# A minibinder against a Sulfolobus virus coat protein C-terminal domain-containing protein

The target was the Sulfolobus virus coat protein C-terminal domain-containing protein from Bacteria division WOR-3.

Target sequence: MSNINPAQRIAKWNAKYDTGRIKATLDELRDRMYMNVQSVFPMLTSMEEQVRQTLDADGVSVIQYPFYLSFGREVWARIRRGMSGNSLALEVATLVAKWTARGLSPSTLENVRFQVFNVSAPVGP

Starting binder sequence: MNDNYKLSREQFENSMDELEEIFEDVEYLAKKNPDVDIKEASKLLMEIEIAKMLVARQYLISLKKQ

Here is the predicted structure of the unmutated complex.
Amino acid sequence: MSNINPAQRIAKWNAKYDTGRIKATLDELRDRMYMNVQSVFPMLTSMEEQVRQTLDADGVSVIQYPFYLSFGREVWARIRRGMSGNSLALEVATLVAKWTARGLSPSTLENVRFQVFNVSAPVGP
Amino acid sequence: MNDNYKLSREQFENSMDELEEIFEDVEYLAKKNPDVDIKEASKLLMEIEIAKMLVARQYLISLKKQ
Repeated sequence: MSNINPAQRIAKWNAKYDTGRIKATLDELRDRMYMNVQSVFPMLTSMEEQVRQTLDADGVSVIQYPFYLSFGREVWARIRRGMSGNSLALEVATLVAKWTARGLSPSTLENVRFQVFNVSAPVGP
Repeated sequence: MNDNYKLSREQFENSMDELEEIFEDVEYLAKKNPDVDIKEASKLLMEIEIAKMLVARQYLISLKKQ
């Protein structure tokens, strides 16, 4: 599990990747990312472009991308836990409010919600 | 079927597990190896996060069709 101490984790990674090929290791990891998920969906071959287009269209600076990606991480974590439909929509609305309070653009957060995740606005009584 | 990529729960979890493993590998390499190009590592970390978002989107689409 992830409770391995840091030295053991580094040793595991070094044994996994040849230490003399550090640059090749990053390129290999990128290739593995694309090849392993590409077989699931052809659209994954342009993954960066779709999210980047959403953020760029709203004028988000590259410095701010990690914050919007953190919002995205919180959304997909809920999806991974089994949330969907209106309960996901309600939770994502809470996340939009949270990140808006931290200084992110609510309109850009809503664009990520809709354009990237295809999560509808919540429906209430 | 052809407009419905049905991503099973198992396929979704396996894809997310692989992406998280790759993310952790990049993160540790960047922190512990001074020869790693930090700008390239940071770019790859962002690409992996984007990949996770899109895989989760496809899983949601599968649930709506299910």

All structures and effects on binding described here were computed, and none was measured.

## The second helix and the connecting loop

In the first step, with Asp25Ser + Arg57Tyr + Ile61Asn + Lys64Val introduced, the binder's predicted affinity fell sharply. Its Asp25 had hydrogen-bonded to target Tyr17, and its Arg57 and Lys64 to the target backbone at Val116 and Asn118. Losing these bonds may have mattered, but no reliable complex emerged, and the starting design remained the incumbent, the best so far.

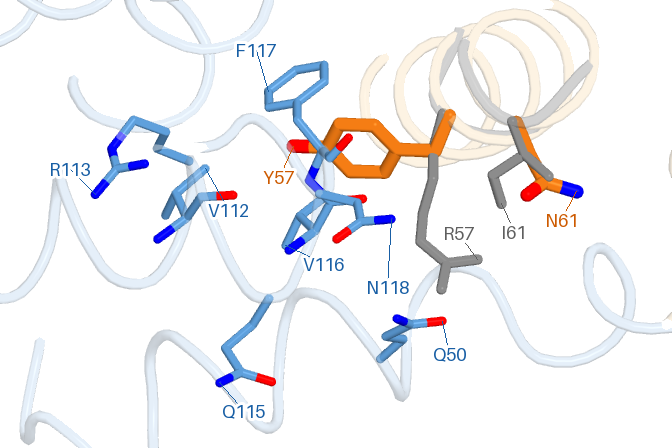
Arg57Tyr and Ile61Asn near target Val116, Phe117 and Asn118, with old side chains gray, new ones orange and target residues blue. Throughout, dashed lines are the polar contacts of just the one model drawn; a bond that most other predictions lack is treated as absent in the text.

The Lys52Val form was predicted to grip the target far less tightly. Binder Lys52 had lain against target Trp76, close to the like charge of target Arg73. Valine removed that charge, but was perhaps too short to cover the ring, and its branched side chain suits helices poorly.

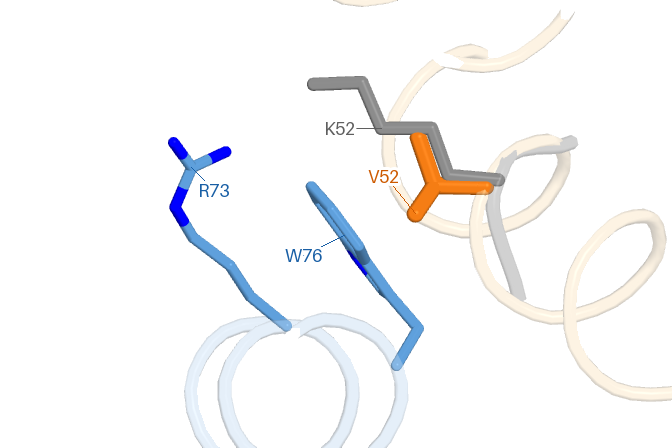
Lys52Val with target Arg73 and Trp76.

The Val36Tyr variant was modelled as a much worse binder than the incumbent. Val36, in the loop between the binder's helices, had rested on target Leu26, where an aromatic ring may not have fitted.

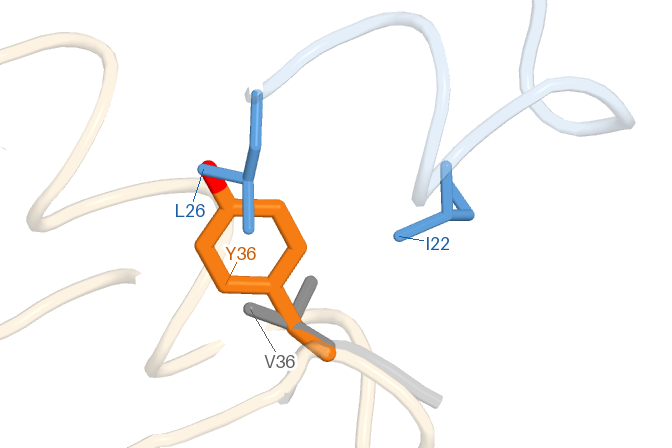
Val36Tyr with target Ile22 and Leu26.

With Ile61Trp introduced, computed affinity dropped steeply. Ile61, late in the binder's second helix, had only grazed target Asn118, so its contacts did not explain the loss.

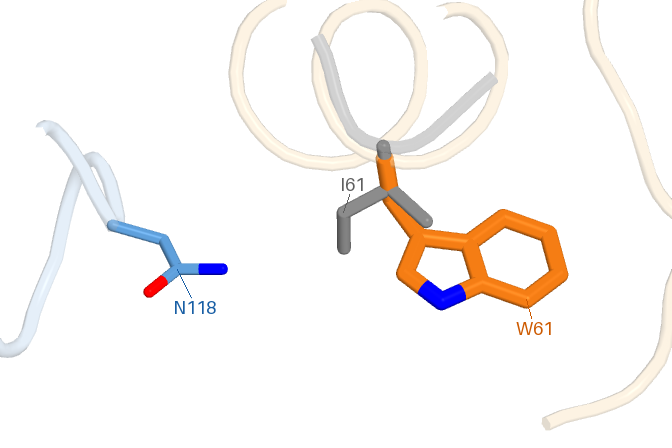
Ile61Trp with target Asn118.

## Contacts along both helices

The Glu13Ile + Asp25Glu + Arg57Gln + Leu60Ser form was expected to hold the target much more weakly. Binder Leu60 had nestled against target Ile79, Ser84 and Leu88, and binder Arg57 against target Val116 and Phe117. Shorter polar residues plausibly covered these largely hydrophobic patches poorly, although the salt bridge from binder Glu13 to target Arg80 was also removed.

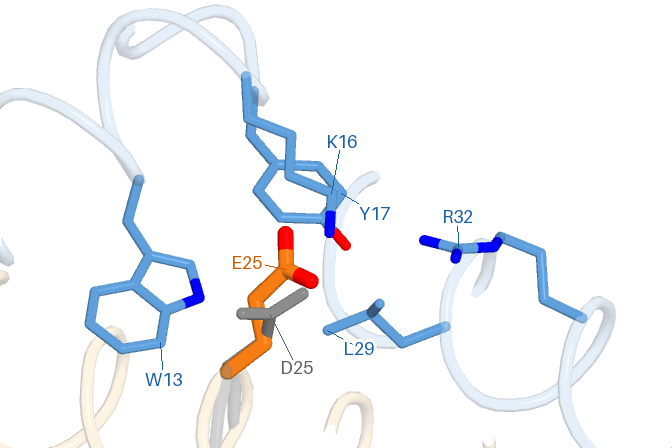
Asp25Glu with target Lys16, Tyr17, Leu29 and Arg32.

The Ile61Leu variant was predicted to be about as good a binder as the incumbent, and was not retained. Leucine, like isoleucine, merely brushed target Asn118. Together with the tryptophan result, this suggested a peripheral position that nevertheless preferred a moderately sized side chain.

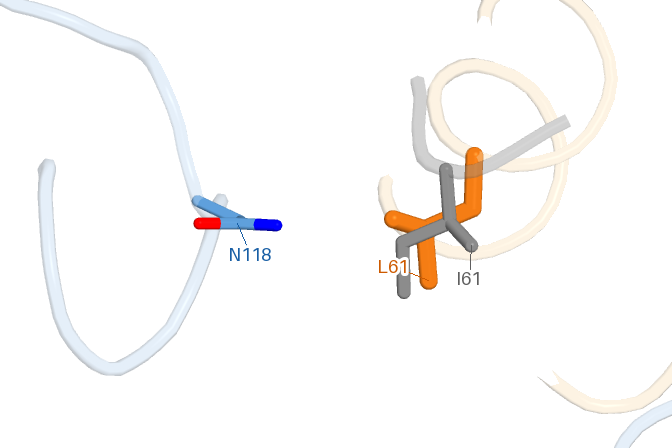
Ile61Leu with target Asn118.

With Ser15His introduced, predicted affinity rose, and the variant became the incumbent. Ser15, in the binder's first helix, had made no lasting contact. Histidine reached target Asn36 and Val40, and hydrogen-bonded to that asparagine through both side chain and backbone. The gain probably came from putting an idle position to work with a ring that can both pack and bond.

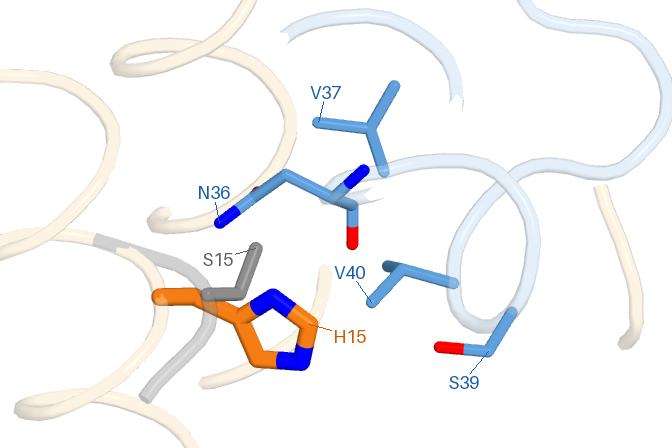
Ser15His with target Asn36, Val37, Ser39 and Val40.

The Met53Tyr form was computed to grip far less tightly. Met53, in the binder's second helix, had fitted against target Gly72, Val116 and Phe117. A flexible methionine presumably followed this surface in a way that a rigid ring could not.

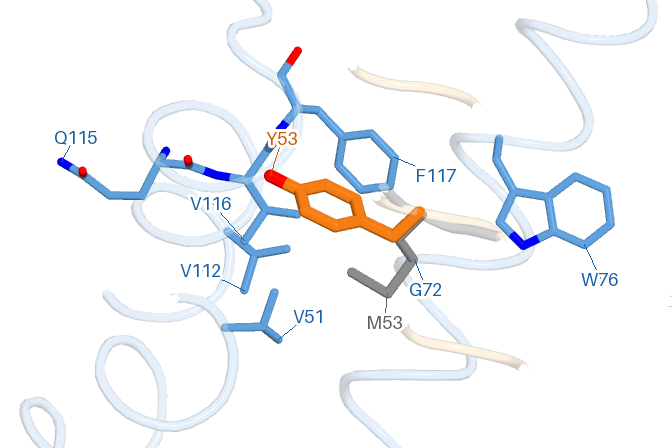
Met53Tyr with target Gly72, Trp76, Val116 and Phe117.

The Arg9Gln + Asn33Met + Glu49Asp + Ala51Pro variant was, by prediction, a far worse binder than the incumbent. Binder Ala51 had touched target Met33 from within the second helix, which proline would probably distort. The binder also risked its hydrogen bond from Arg9 to the target Arg80 backbone and its salt bridge from Glu49 to target Arg73.

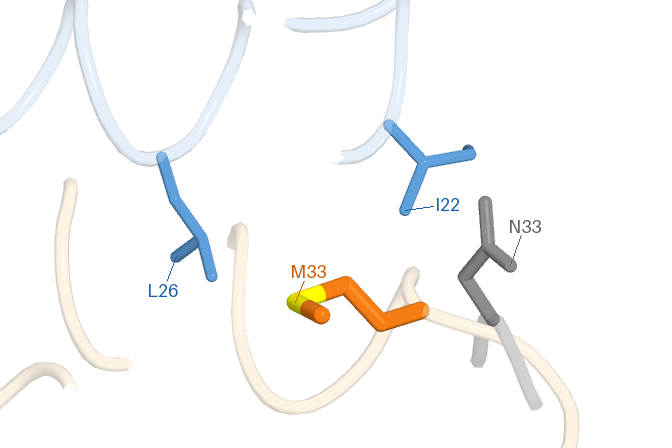
Asn33Met with target Ile22 and Leu26.

With Asn33Asp introduced alone, modelled affinity fell greatly. Asn33, in the binder's loop, had leaned on target Ile22. Aspartate has nearly the same shape, so the cost may have lain in placing a charge beside a hydrophobic residue, or in altering the loop.

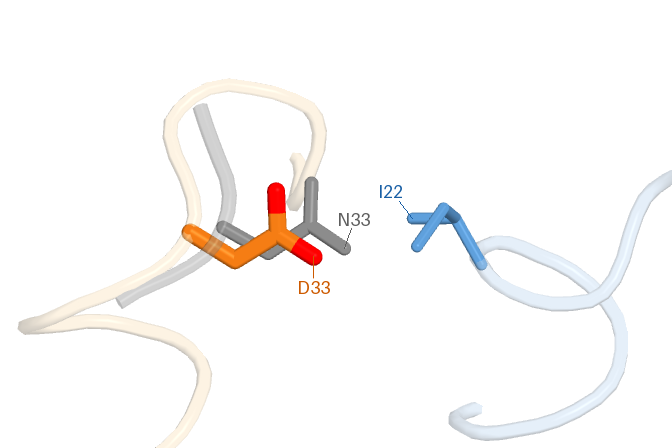
Asn33Asp with target Ile22.

The Glu13Ile form was predicted to grip the target more tightly, and became the incumbent, with His15 retained. Isoleucine gave up the salt bridge to target Arg80 but still lay against that residue, perhaps suiting the hydrocarbon portion of its side chain. Elsewhere, binder Lys43 gained a salt bridge to target Glu48. The earlier setback involving Glu13Ile therefore probably arose from the accompanying mutations.

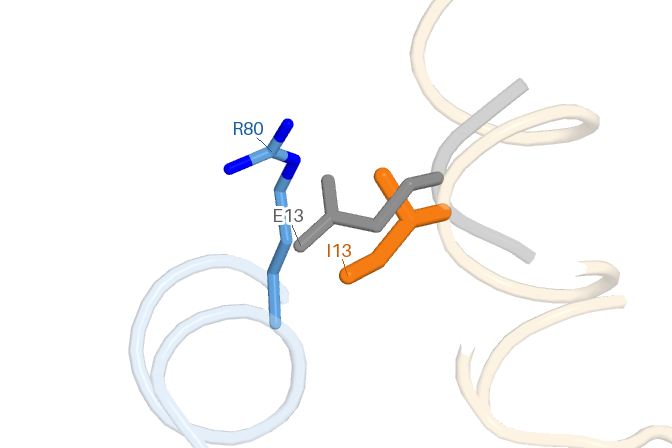
Glu13Ile with target Arg80.

## The surfaces around target Met33 and Arg73

The Ile22Asp + Val26Tyr + Tyr28Trp + Met46Leu variant was modelled as a much poorer binder than the incumbent. Binder Ile22 and Val26 had both covered target Leu29, while binder Tyr28 met target Trp13 and Tyr17, and binder Met46 met target Tyr65 and Leu69. Added charge and bulk around target Leu29 offered a likely cause, though no mutation was isolated.

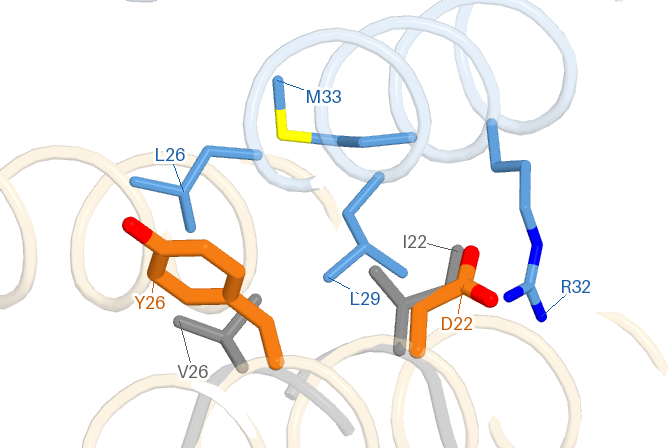
Ile22Asp and Val26Tyr with target Leu26, Leu29, Arg32 and Met33.

With Arg9Tyr + Tyr28Thr + Glu40Tyr + Ala51Phe introduced, expected affinity declined severely. The binder's small Ala51 had sat among target Met33, Val37 and Met47, where phenylalanine may have lacked room. Removing the salt bridge from binder Glu40 to target Arg30 could also have contributed.

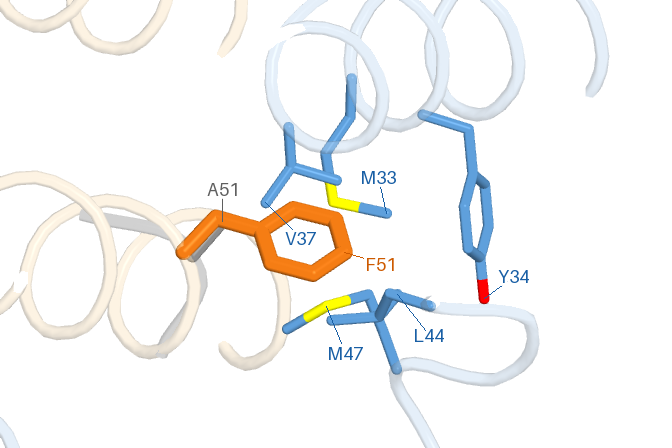
Ala51Phe with target Met33, Val37 and Met47.

The Leu19Ala + Glu49Leu + Leu54Met + Gln58Asn form was computed to hold the target far more loosely. The binder shifted, its residue 19 losing target Met33 and Asn36, and its residue 49 losing target Leu69 and Arg73. Its residues 54 and 58, previously seated against target Phe41, now scarcely reached that ring. Several supports thus seemed to weaken together.

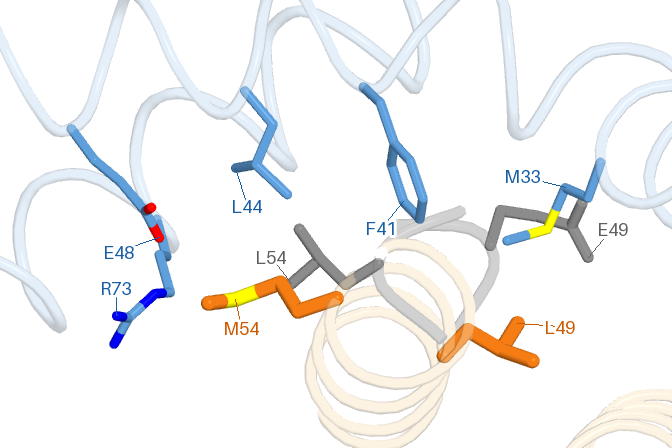
Leu54Met and Glu49Leu with target Phe41, Leu44 and Arg73.

The Asn2His + Asp17Leu + Leu44Lys + Glu49Lys variant was predicted to bind much worse than the incumbent. Binder Asp17 and Glu49 had paired with target Arg80 and Arg73, and binder Leu44 had touched target Leu29, Arg30 and Met33. This step removed both acids and put lysines near target arginines, probably exchanging attraction for repulsion.

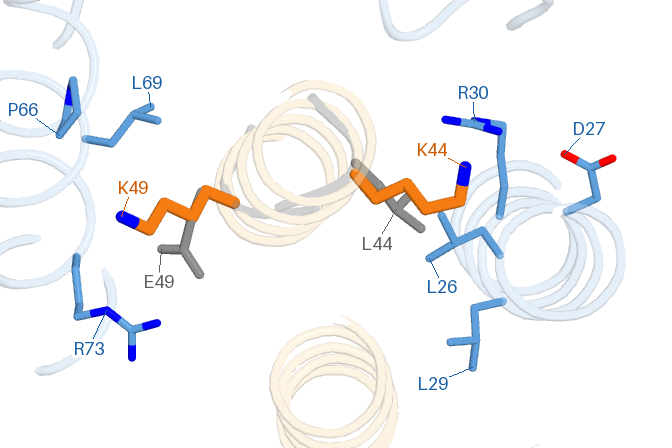
Leu44Lys and Glu49Lys with target Leu29, Arg30, Leu69 and Arg73.

With Tyr5Lys + Asp25Lys + Glu47Gln + Lys52Met introduced, predicted affinity rose, and all four mutations were kept. Binder Lys5 made a backbone-to-backbone hydrogen bond with target Val40. Binder Gln47 hydrogen-bonded to target Tyr34 and Glu48, an acid that the former glutamate may have repelled. Binder Met52 stayed against target Trp76 without a positive charge beside target Arg73, apparently supplying the reach that valine had lacked.

In contrast, binder Lys25 forfeited salt bridges to target Lys16 and Arg32 and a hydrogen bond to target Tyr17, and brought a like charge near that arginine. Binder Glu18 and Glu20 meanwhile gained salt bridges to target Arg32 and Arg80, respectively. The net improvement could not be assigned to any one mutation.

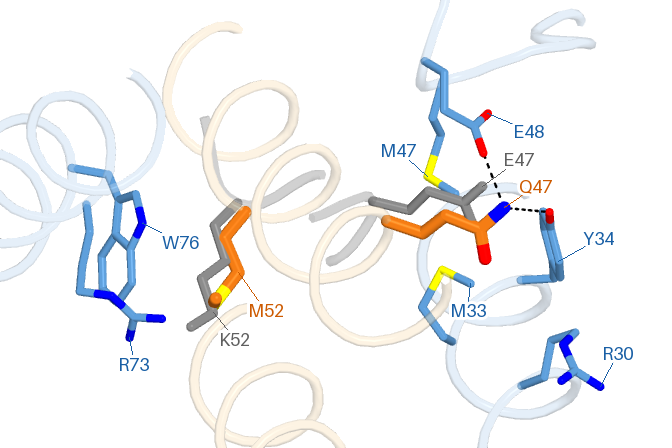
Glu47Gln and Lys52Met with target Tyr34, Glu48, Arg73 and Trp76.

## The interface as a whole

The best design carried Tyr5Lys + Glu13Ile + Ser15His + Asp25Lys + Glu47Gln + Lys52Met and was predicted to bind far better than the starting design.

Final binder sequence: MNDNKKLSREQFINHMDELEEIFEKVEYLAKKNPDVDIKEASKLLMQIEIAMMLVARQYLISLKKQ

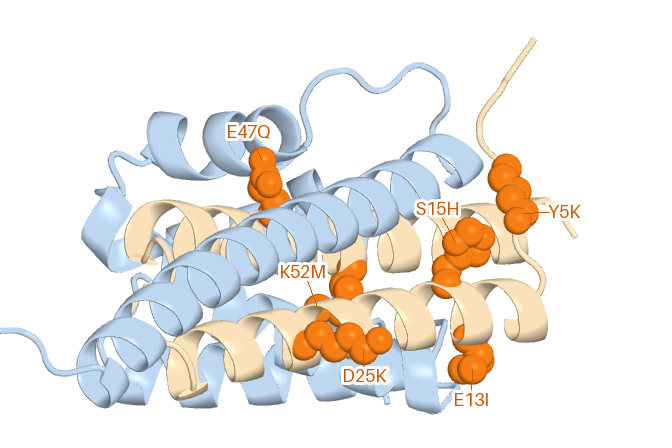
The final complex, with the target pale blue, the binder pale orange and the mutated side chains as orange spheres.

The predictions favored a binder with a closely fitted hydrophobic face. Its Leu19, Ile22, Val26 and Ile48 covered the target helix bearing Leu29 and Met33, its Met53 met target Val116 and Phe117, and its Leu54 and Leu60 met target Phe41 and Ile79. Around this face they favored acids at binder positions 17, 18, 20, 40 and 49, opposite target arginines, although none of these was tested alone.

The clearest preferences were for histidine at binder position 15, beside target Asn36, and isoleucine at 13, against target Arg80. A neutral amide at 47 and a long uncharged side chain at 52 had support only in combination. Single mutations in the binder argued against aromatic bulk at 36, 53 and 61, aspartate at 33 and valine at 52. Less directly, the predictions disfavored replacing its small Ala51, removing its Glu49 or placing charges at its hydrophobic positions 22 and 44.